# Edits to a minibinder against Braconidae gamma-glutamylcyclotransferase

Target, gamma-glutamylcyclotransferase from Braconidae: MSTSTKINNKFLYFAYGSNLLAARIRISNPSAEFVDIGRLENYRLDFMGYSKVWDGSPATIISTENSHVWGAIWELSNEHLETLDRQEGVDKGIYLGLYVNVINETGTVYRCRCYQQLKNVDDHVPLTELPEDRRPSLTYLKTMVKGAQDCRLPANYIESLKKIKHNGHGSINIDEMNNAGLEACDITWK

Starting binder: MAPLVIEREDPRFGKYIVFGIEKGSKLQIYMLDEEGEIFPLFLYDKDDEDDDQAIVYERYLKAKS

The predicted pose of the binder on its target:
Amino acid sequence: MSTSTKINNKFLYFAYGSNLLAARIRISNPSAEFVDIGRLENYRLDFMGYSKVWDGSPATIISTENSHVWGAIWELSNEHLETLDRQEGVDKGIYLGLYVNVINETGTVYRCRCYQQLKNVDDHVPLTELPEDRRPSLTYLKTMVKGAQDCRLPANYIESLKKIKHNGHGSINIDEMNNAGLEACDITWK
Amino acid sequence: MAPLVIEREDPRFGKYIVFGIEKGSKLQIYMLDEEGEIFPLFLYDKDDEDDDQAIVYERYLKAKS
């Protein structure tokens, strides 16, 4: 196989939830490289379902006229596409894989793989007023905000993320970390 | 059970540390940023028969090399 197949070995992935955080996406996709930020028109960010890992509702996007979603555009190896689909639960009907056009701040259009929860939300409510069964956990939201800040999404969009109603659950278990002998001071920067 | 520690440095995202904590059947992977904030990245449970978790765990092991 010639090196010219490299052009055909990559695809773009639009992340708007927990995979905004580079460290997270790179656990499952070590080849992930940041390309740009972009805006998906006529969709809204929303939350539904329940994630046992996050102890709250994970993010989705829903077709919504005159709304938009900002996110990160990652380049991944094509060999990881099937794995990404399975991690999103496409074969189990959790998320649907689709292709969308995402537009950056200067008008460049990227065609990206992204994922939308299969179940529809019947009720569009402001994200500051989410009902209890549709709230992200505090930990999930902090991960989104950290990723959004690191990728330098627009400041007004980041501020809107901080206002999303969450369920207050922070699932980082400090006692487990201490009992395993791992402390923050054991992992230090020089 | 010594934790696995992997240092990362990225021109855009700066320095961060990836580490895992094993307890029983579970491996919880975290990120520590330069400001000392800790974020959960992934939970692997070897007693869970989900093949997708096994694939992510294998990639985590490769990332340390």
């Amino acid at each position: 196989m010639s090196t010219s197949t490299k052009i055909n070995n990559k695809f773009l992935y639009f992340a708007y939830g927990s995979n905004l955080l580079a460290a997270r996406i790179r656990i499952s996709n070590p080849s992930a490289e940041f390309v740009d930020i972009g805006r998906l028109e006529n969709y809204r960010l929303d939350f539904m379902g329940y994630s046992k890992v996050w102890d709250g509702s994970p993010a989705t996007i829903i077709s919504t006229e005159n709304s938009h979603v900002w996110g990160a555009i990652w380049e991944l190896s094509n060999e990881h596409l099937e794995t990404l689909d399975r991690q999103e639960g496409v074969d189990k009907g959790i998320y649907l894989g689709l292709y969308v056009n995402v537009i950056n701040e200067t008008g460049t259009v990227y065609r990206c793989r992204c994922y939308q929860q299969l179940k529809n939300v019947d009720d569009h409510v402001p994200l500051t007023e989410l009902p209890e069964d549709r709230r992200p956990s505090l930990t999930y939201l902090k991960t989104m905000v950290k990723g959004a800040q690191d990728c330098r999404l627009p400041a007004n969009y980041i501020e809107s993320l901080k206002k999303i109603k969450h369920n207050g659950h922070g699932s980082i278990n400090i006692d487990e970390m201490n009992n395993a002998g791992l402390e923050a001071c054991d992992i230090t920067w020089k | 059970m010594a934790p696995l520690v992997i240092e990362r440095e990225d021109p855009r995202f700066g320095k961060y540390i990836v580490f895992g904590i094993e307890k029983g059947s579970k491996l919880q992977i975290y990120m520590l940023d330069e400001e000392g904030e800790i974020f959960p990245l992934f939970l692997y449970d070897k007693d869970d028969e989900d093949d997708d978790q096994a694939i992510v765990y294998e990639r985590y092991l490769k990332a340390k090399s």

All structures and binding changes described here are computational predictions, not experimental observations.

## I38V

Taken on its own, I38V appeared to leave predicted binding unchanged. On the binder's fourth strand, I38 had packed against target M177. Valine kept that contact and also reached target I172, suggesting that either branched hydrophobic residue suited this nonpolar patch. The starting design remained the template.

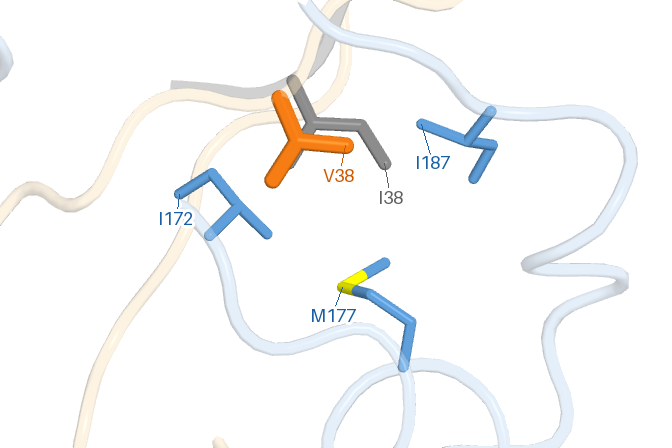
I38V beside target I172, M177 and I187, with the old side chain in gray, the new one in orange and target residues in blue. These views use one predicted model apiece and draw its polar contacts as dashes; some don't hold up in repeat predictions, and the text doesn't count them.

## P3I+F42L

With P3I+F42L, modelled binding stayed about where it was. Binder loop position 3 had no steady target contact with either residue. On the fourth strand, F42 had rested on target I27, whereas leucine met target R24 and W54. Binder I17 and L32 both lost target I187, so gains and losses may have balanced. Neither edit was kept.

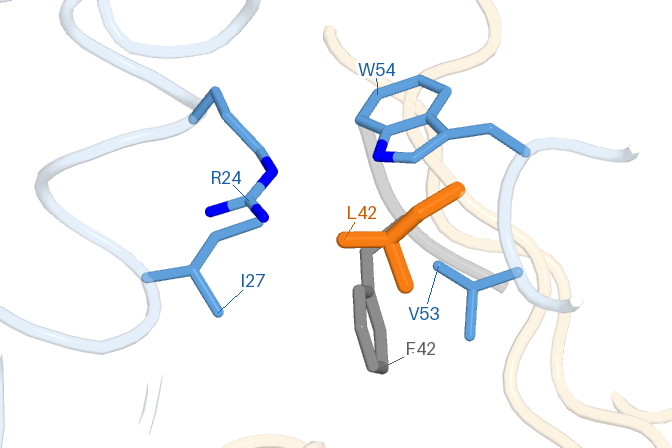
F42L, with the old binder overlaid on the new pose, near target R24, I27, V53 and W54.

## E9R

The predicted effect of E9R on binding was favorable. Position 9, on the binder's first strand, made no steady target contact as glutamate or arginine, so the contacts did not explain the gain. The charge reversal may have acted through longer-range electrostatics or the binder's own fold. This candidate became the template.

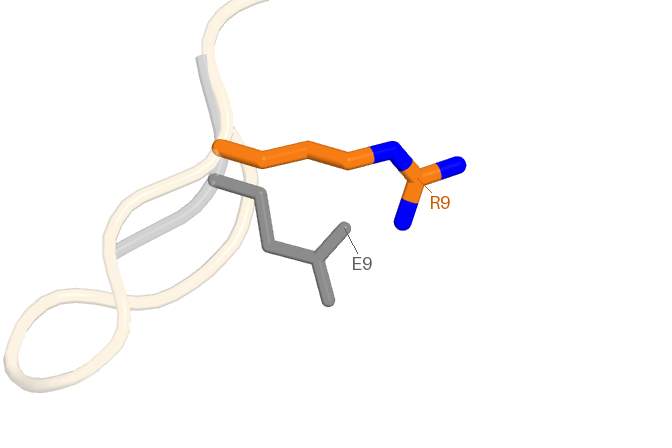
E9R, with no target residue close enough to be drawn.

## P3I

The P3I variant was predicted to engage the target less strongly than the template did. Neither residue made steady target contact from this loop. Elsewhere, binder I21 gained target A180 while binder I38 lost target I172. Removing the rigid proline may have loosened the loop, but the earlier neutral result with F42L left that explanation uncertain. Proline was retained.

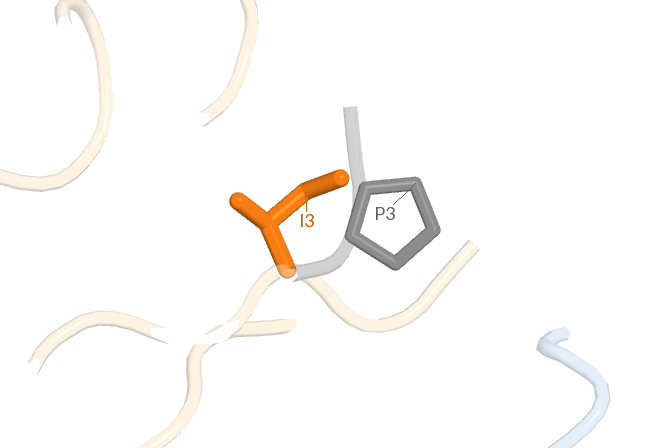
P3I, with no target residue within drawing range.

## R59Q

Taken on its own, R59Q appeared to disfavor binding in the model. R59, on the binder's helix, had packed against target P30, while the shorter, uncharged glutamine only grazed target I27, S28, T83 and Q87. Binder M31 also lost target L21, and binder D33 lost its backbone hydrogen bond to target W189. Arginine's reach probably helped seat the helix, and the template kept it.

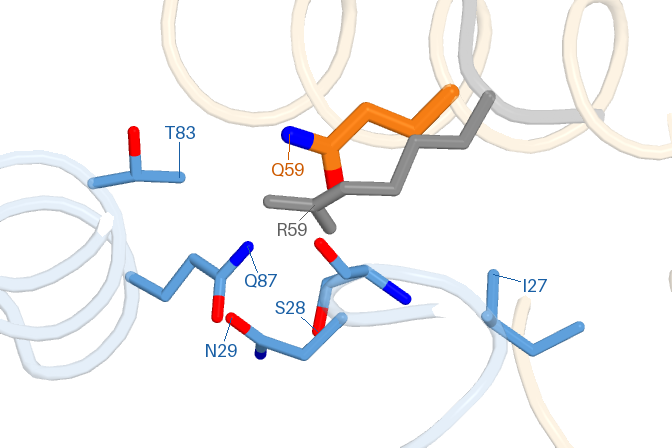
R59Q, with the old binder overlaid on the new pose, near target I27, S28, N29, T83 and Q87.

## I29F+R59L

When it came to I29F+R59L, predicted binding got much worse. On the binder's third strand, phenylalanine packed against target I27, which I29 had only brushed. Leucine at position 59 met target T83 in place of P30, and binder M31 again lost target L21. The result was consistent with a need for arginine at 59, although crowding by phenylalanine could also have contributed. Both edits were discarded.

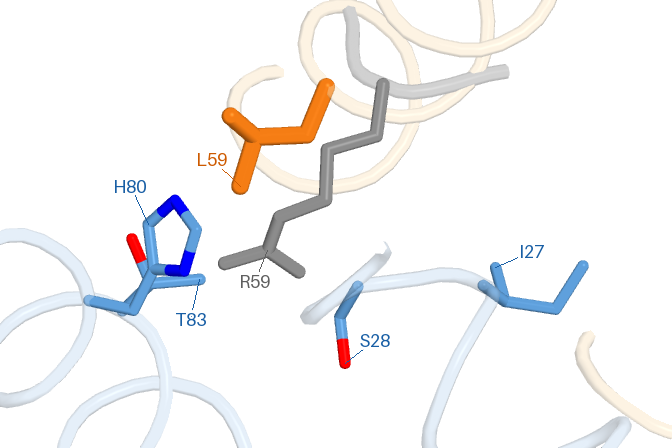
R59L, with the old binder overlaid on the new pose, near target I27, S28, H80 and T83.

## E34F

The computed effect of E34F on binding was unfavorable. Both side chains at this binder loop position packed against target W189, but with phenylalanine the neighboring binder D33 lost its backbone hydrogen bond to that tryptophan. An aromatic partner apparently offered too little to offset a disturbed loop. The template was unchanged.

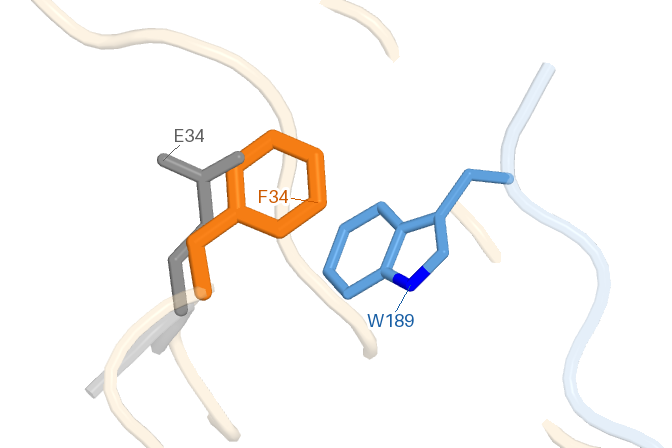
E34F beside target W189.

## F39I

The F39I variant was expected to bind less strongly than the template. From the binder's fourth strand, F39 had spanned target L21, K142 and K146, whereas isoleucine kept only K146. Binder D10 also came near the like-charged target E33. A broad ring probably covered the leucine and the nonpolar stems of the lysines better than a compact branched chain could. F39 was retained.

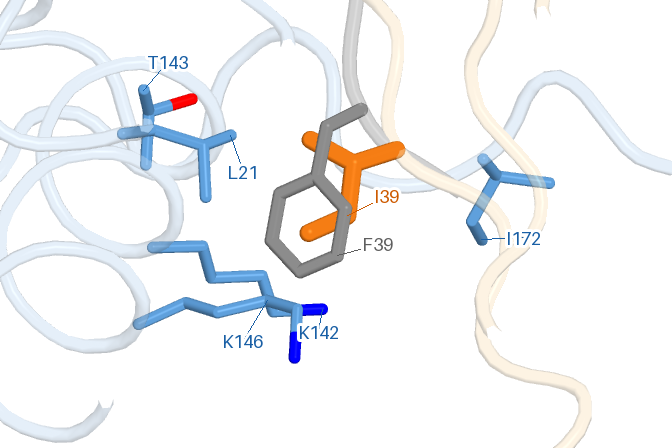
F39I among target L21, K142, T143, K146 and I172.

## I29L

Taken alone, I29L appeared to weaken predicted binding. Leucine packed against target I27 more fully than isoleucine had, but binder I21 lost target L182, binder F39 lost target K142, and the backbone hydrogen bond from binder D33 to target W189 disappeared. As with phenylalanine, closer contact here accompanied a poorer outcome, perhaps because it shifted the binder's sheet. The edit was not kept.

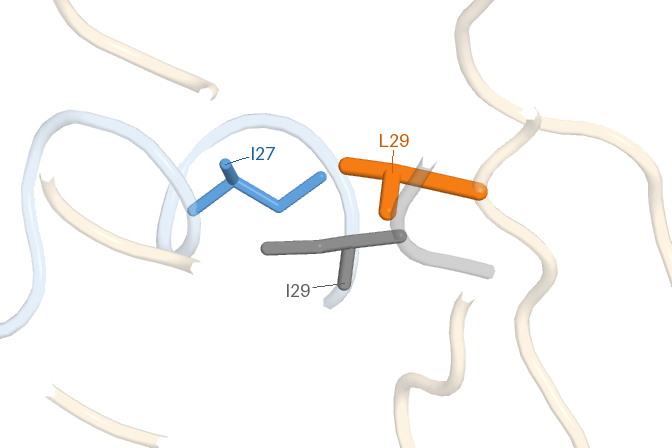
I29L beside target I27.

## M31Q+F42V+Q53D

With M31Q+F42V+Q53D, modelled binding fell sharply. On the binder's third strand, M31 had packed against target L21 and A23, and glutamine kept only A23. Valine at 42 hardly reached target I27, and loop position 53 had no steady contact before or after. A polar amide on a hydrophobic patch was a plausible cause, but no edit was isolated. The template stood.

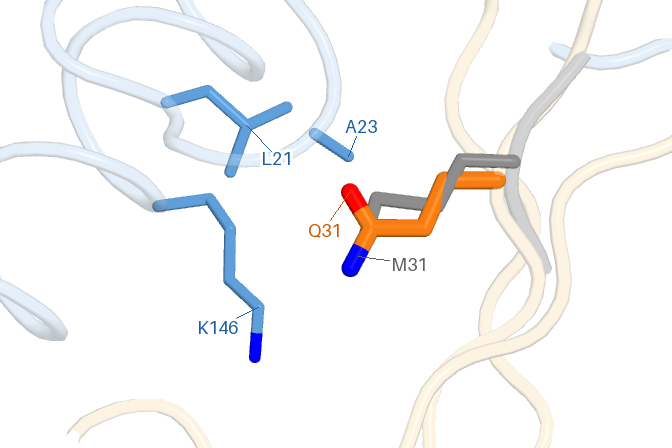
M31Q near target L21, A23 and K146.

## Q28F+M31Q+F42V

The predicted effect of Q28F+M31Q+F42V was strongly unfavorable. Phenylalanine at 28, on the binder's third strand, reached target E176, where glutamine had made no steady contact. Valine at 42 kept its packing on target I27, but glutamine at 31 again lost target L21. Because this candidate shared both M31Q and F42V with the previous one, their effects could not yet be separated. It was discarded.

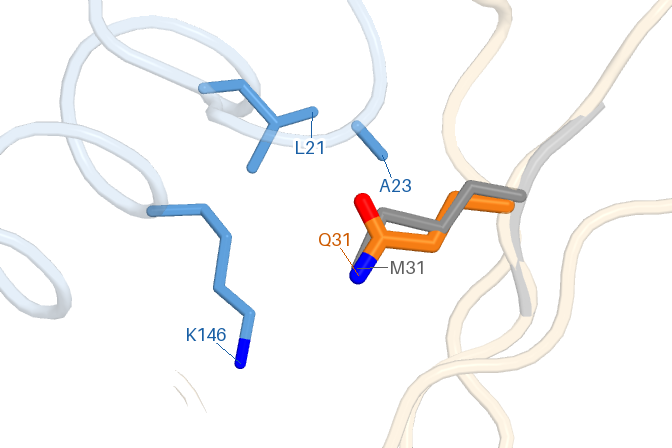
M31Q in this combination, near target L21, A23 and K146.

## P11D+I29V

The P11D+I29V variant was predicted to engage the target more strongly than the template did. Binder loop residue P11 had made no steady contact, whereas aspartate formed a salt bridge with target R26, taking over from binder D10. Valine at 29 withdrew from target I27. Binder P3 and E7 gained target I187 and I27, respectively, although binder M31 lost target L21 and binder R9 approached the like-charged R26. A better-placed acid, a smaller residue at 29, or both could have accounted for the gain. This candidate became the template.

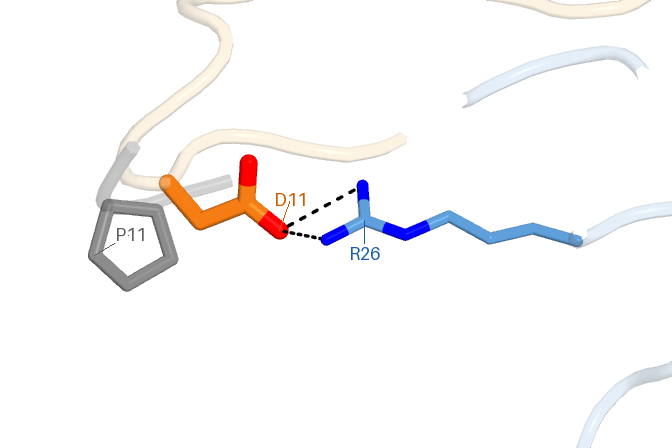
P11D beside target R26.

## M31Q+Q53D

Taken together, M31Q+Q53D appeared to disfavor predicted binding strongly. Position 31 still packed on target A23, while aspartate at 53 gave up light contacts with target S28 and Q87. Binder E7 and F42 lost target I27, and binder E34 lost target W189. Every candidate carrying M31Q had now fared much worse, which implicated the polar replacement, although it was never tested alone. Neither edit was kept.

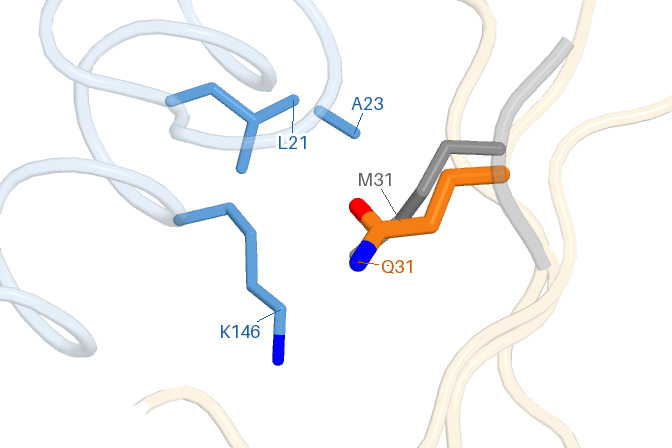
M31Q, here paired with Q53D, near target L21, A23 and K146.

## V5F+K15S

For V5F+K15S, computed binding got far worse. V5, on the binder's first strand, had lightly touched target I187, and phenylalanine made no steady contact. On the second strand, serine still met target W189, but presumably covered less of the ring than lysine's long chain had. Binder E7 and R9 also lost their packing on target I27 and R26, respectively. Either edit could have been responsible, and the template was unchanged.

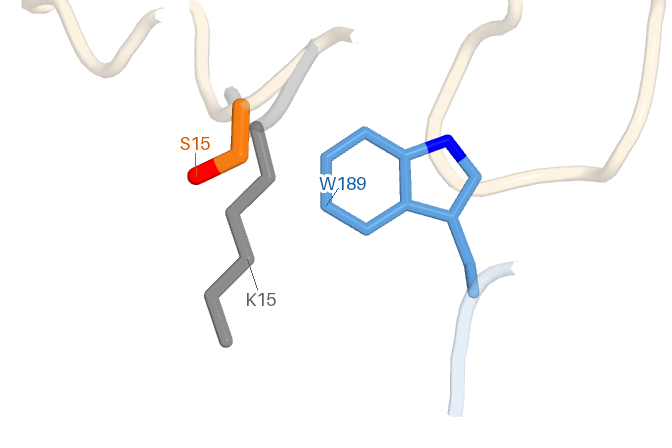
K15S beside target W189.

## E7D+F13W+V56Y

The modelled effect of E7D+F13W+V56Y was strongly unfavorable. On the binder's first strand, the shorter aspartate barely reached target I27, on which E7 had packed. In the following loop, tryptophan kept the same neighbors as F13: target A22, R26, F34, W74, D150 and C151. On the helix, tyrosine at 56 kept target S28 but lost I27, and binder I55 lost target S28 and P30. The larger rings may have crowded the pocket or displaced the helix. None of the edits was kept.

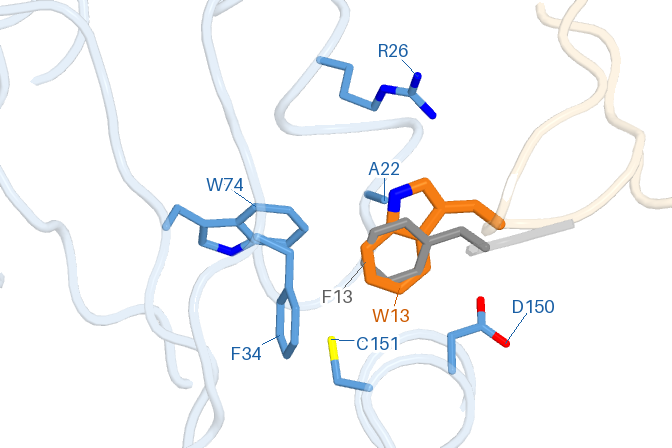
F13W among target A22, R26, F34, W74, D150 and C151.

## E7L+F42D+I55Q

The E7L+F42D+I55Q variant was expected to bind less strongly than the template. Leucine at 7 packed on target R26 instead of I27. Aspartate at 42 only skimmed target R24 and V53, where phenylalanine had covered R24, I27 and S28. Glutamine at 55 lost target S28 and P30, and binder R59 lost its packing and hydrogen bond to target I27. The polar replacements probably weakened the packing around the binder's helix. The template stood.

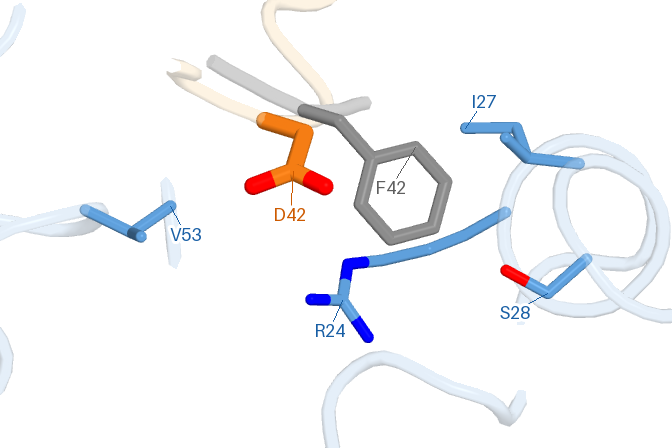
F42D near target R24, I27, S28 and V53.

## Q28F+F42V+D52N

Taken together, Q28F+F42V+D52N appeared to favor binding in the model. Phenylalanine at 28 added packing on target N173 and E176, while valine at 42 made only light contacts. Binder loop residue D52 had packed on target R86 but lay near the like-charged target D91. Asparagine removed that charge, hydrogen-bonded to the R86 backbone and also packed on target Q87. Binder Y30 gained target N173 and I174, and binder M31 regained target L21.

No edit could be credited alone, but Q28F and F42V had earlier fared badly alongside M31Q, which further implicated that glutamine. This candidate became the template.

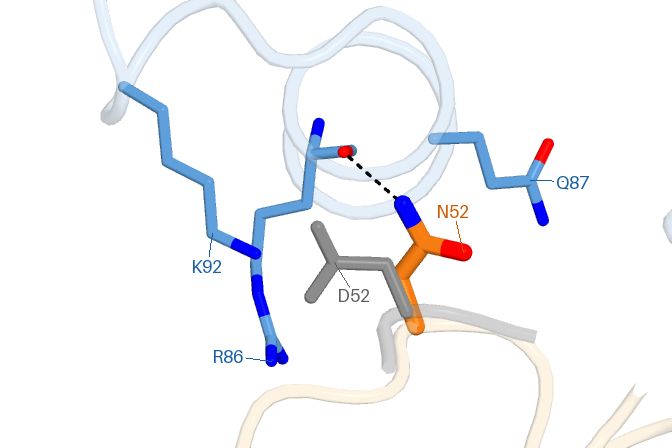
D52N near target R86, Q87 and K92.

## Final design and target preferences

The best design carried E9R+P11D+Q28F+I29V+F42V+D52N. It was predicted to bind far better than the starting design, with a confidently modelled interface.

Final binder: MAPLVIERRDDRFGKYIVFGIEKGSKLFVYMLDEEGEIFPLVLYDKDDEDDNQAIVYERYLKAKS

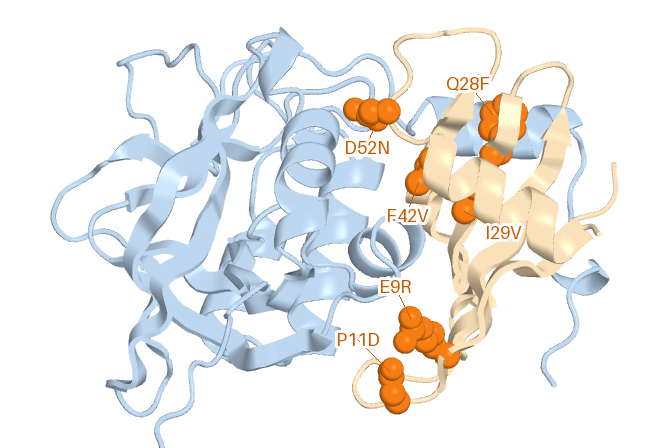
The final complex, with the target in pale blue, the binder in pale orange and side chains that differ from the start as orange spheres.

The predictions favored a largely hydrophobic binder sheet, with methionine at 31 against target L21 and A23, and phenylalanine at 39 across target L21, K142, T143 and K146. Binder F13 occupied the pocket around target F34 and W74, and binder K15, I17 and L32 covered target W189. Binder D33 formed a salt bridge with target K146, and binder L41 a backbone hydrogen bond with target R24, though neither position was varied. On the binder's helix, the predictions favored arginine at 59, which packed on target P30 and hydrogen-bonded to the backbone of target R26 and I27, alongside nonpolar residues at 55 and 56.

In combination, they also favored an acid at binder position 11 facing target R26, an aromatic ring at 28 near target N173 and E176, a small side chain at 29, and a neutral amide at 52 near target D91. Arginine at 9 was favored without a clear contact explanation. Position 38 tolerated valine, and position 42 accepted smaller hydrophobic residues in combinations.

As single edits, the predictions disfavored isoleucine at binder positions 3 and 39, leucine at 29, phenylalanine at 34 and glutamine at 59. On evidence from combinations only, they argued against glutamine at 31 and, less certainly, against larger rings at 13 and 56, serine at 15, and polar residues at 42 and 55.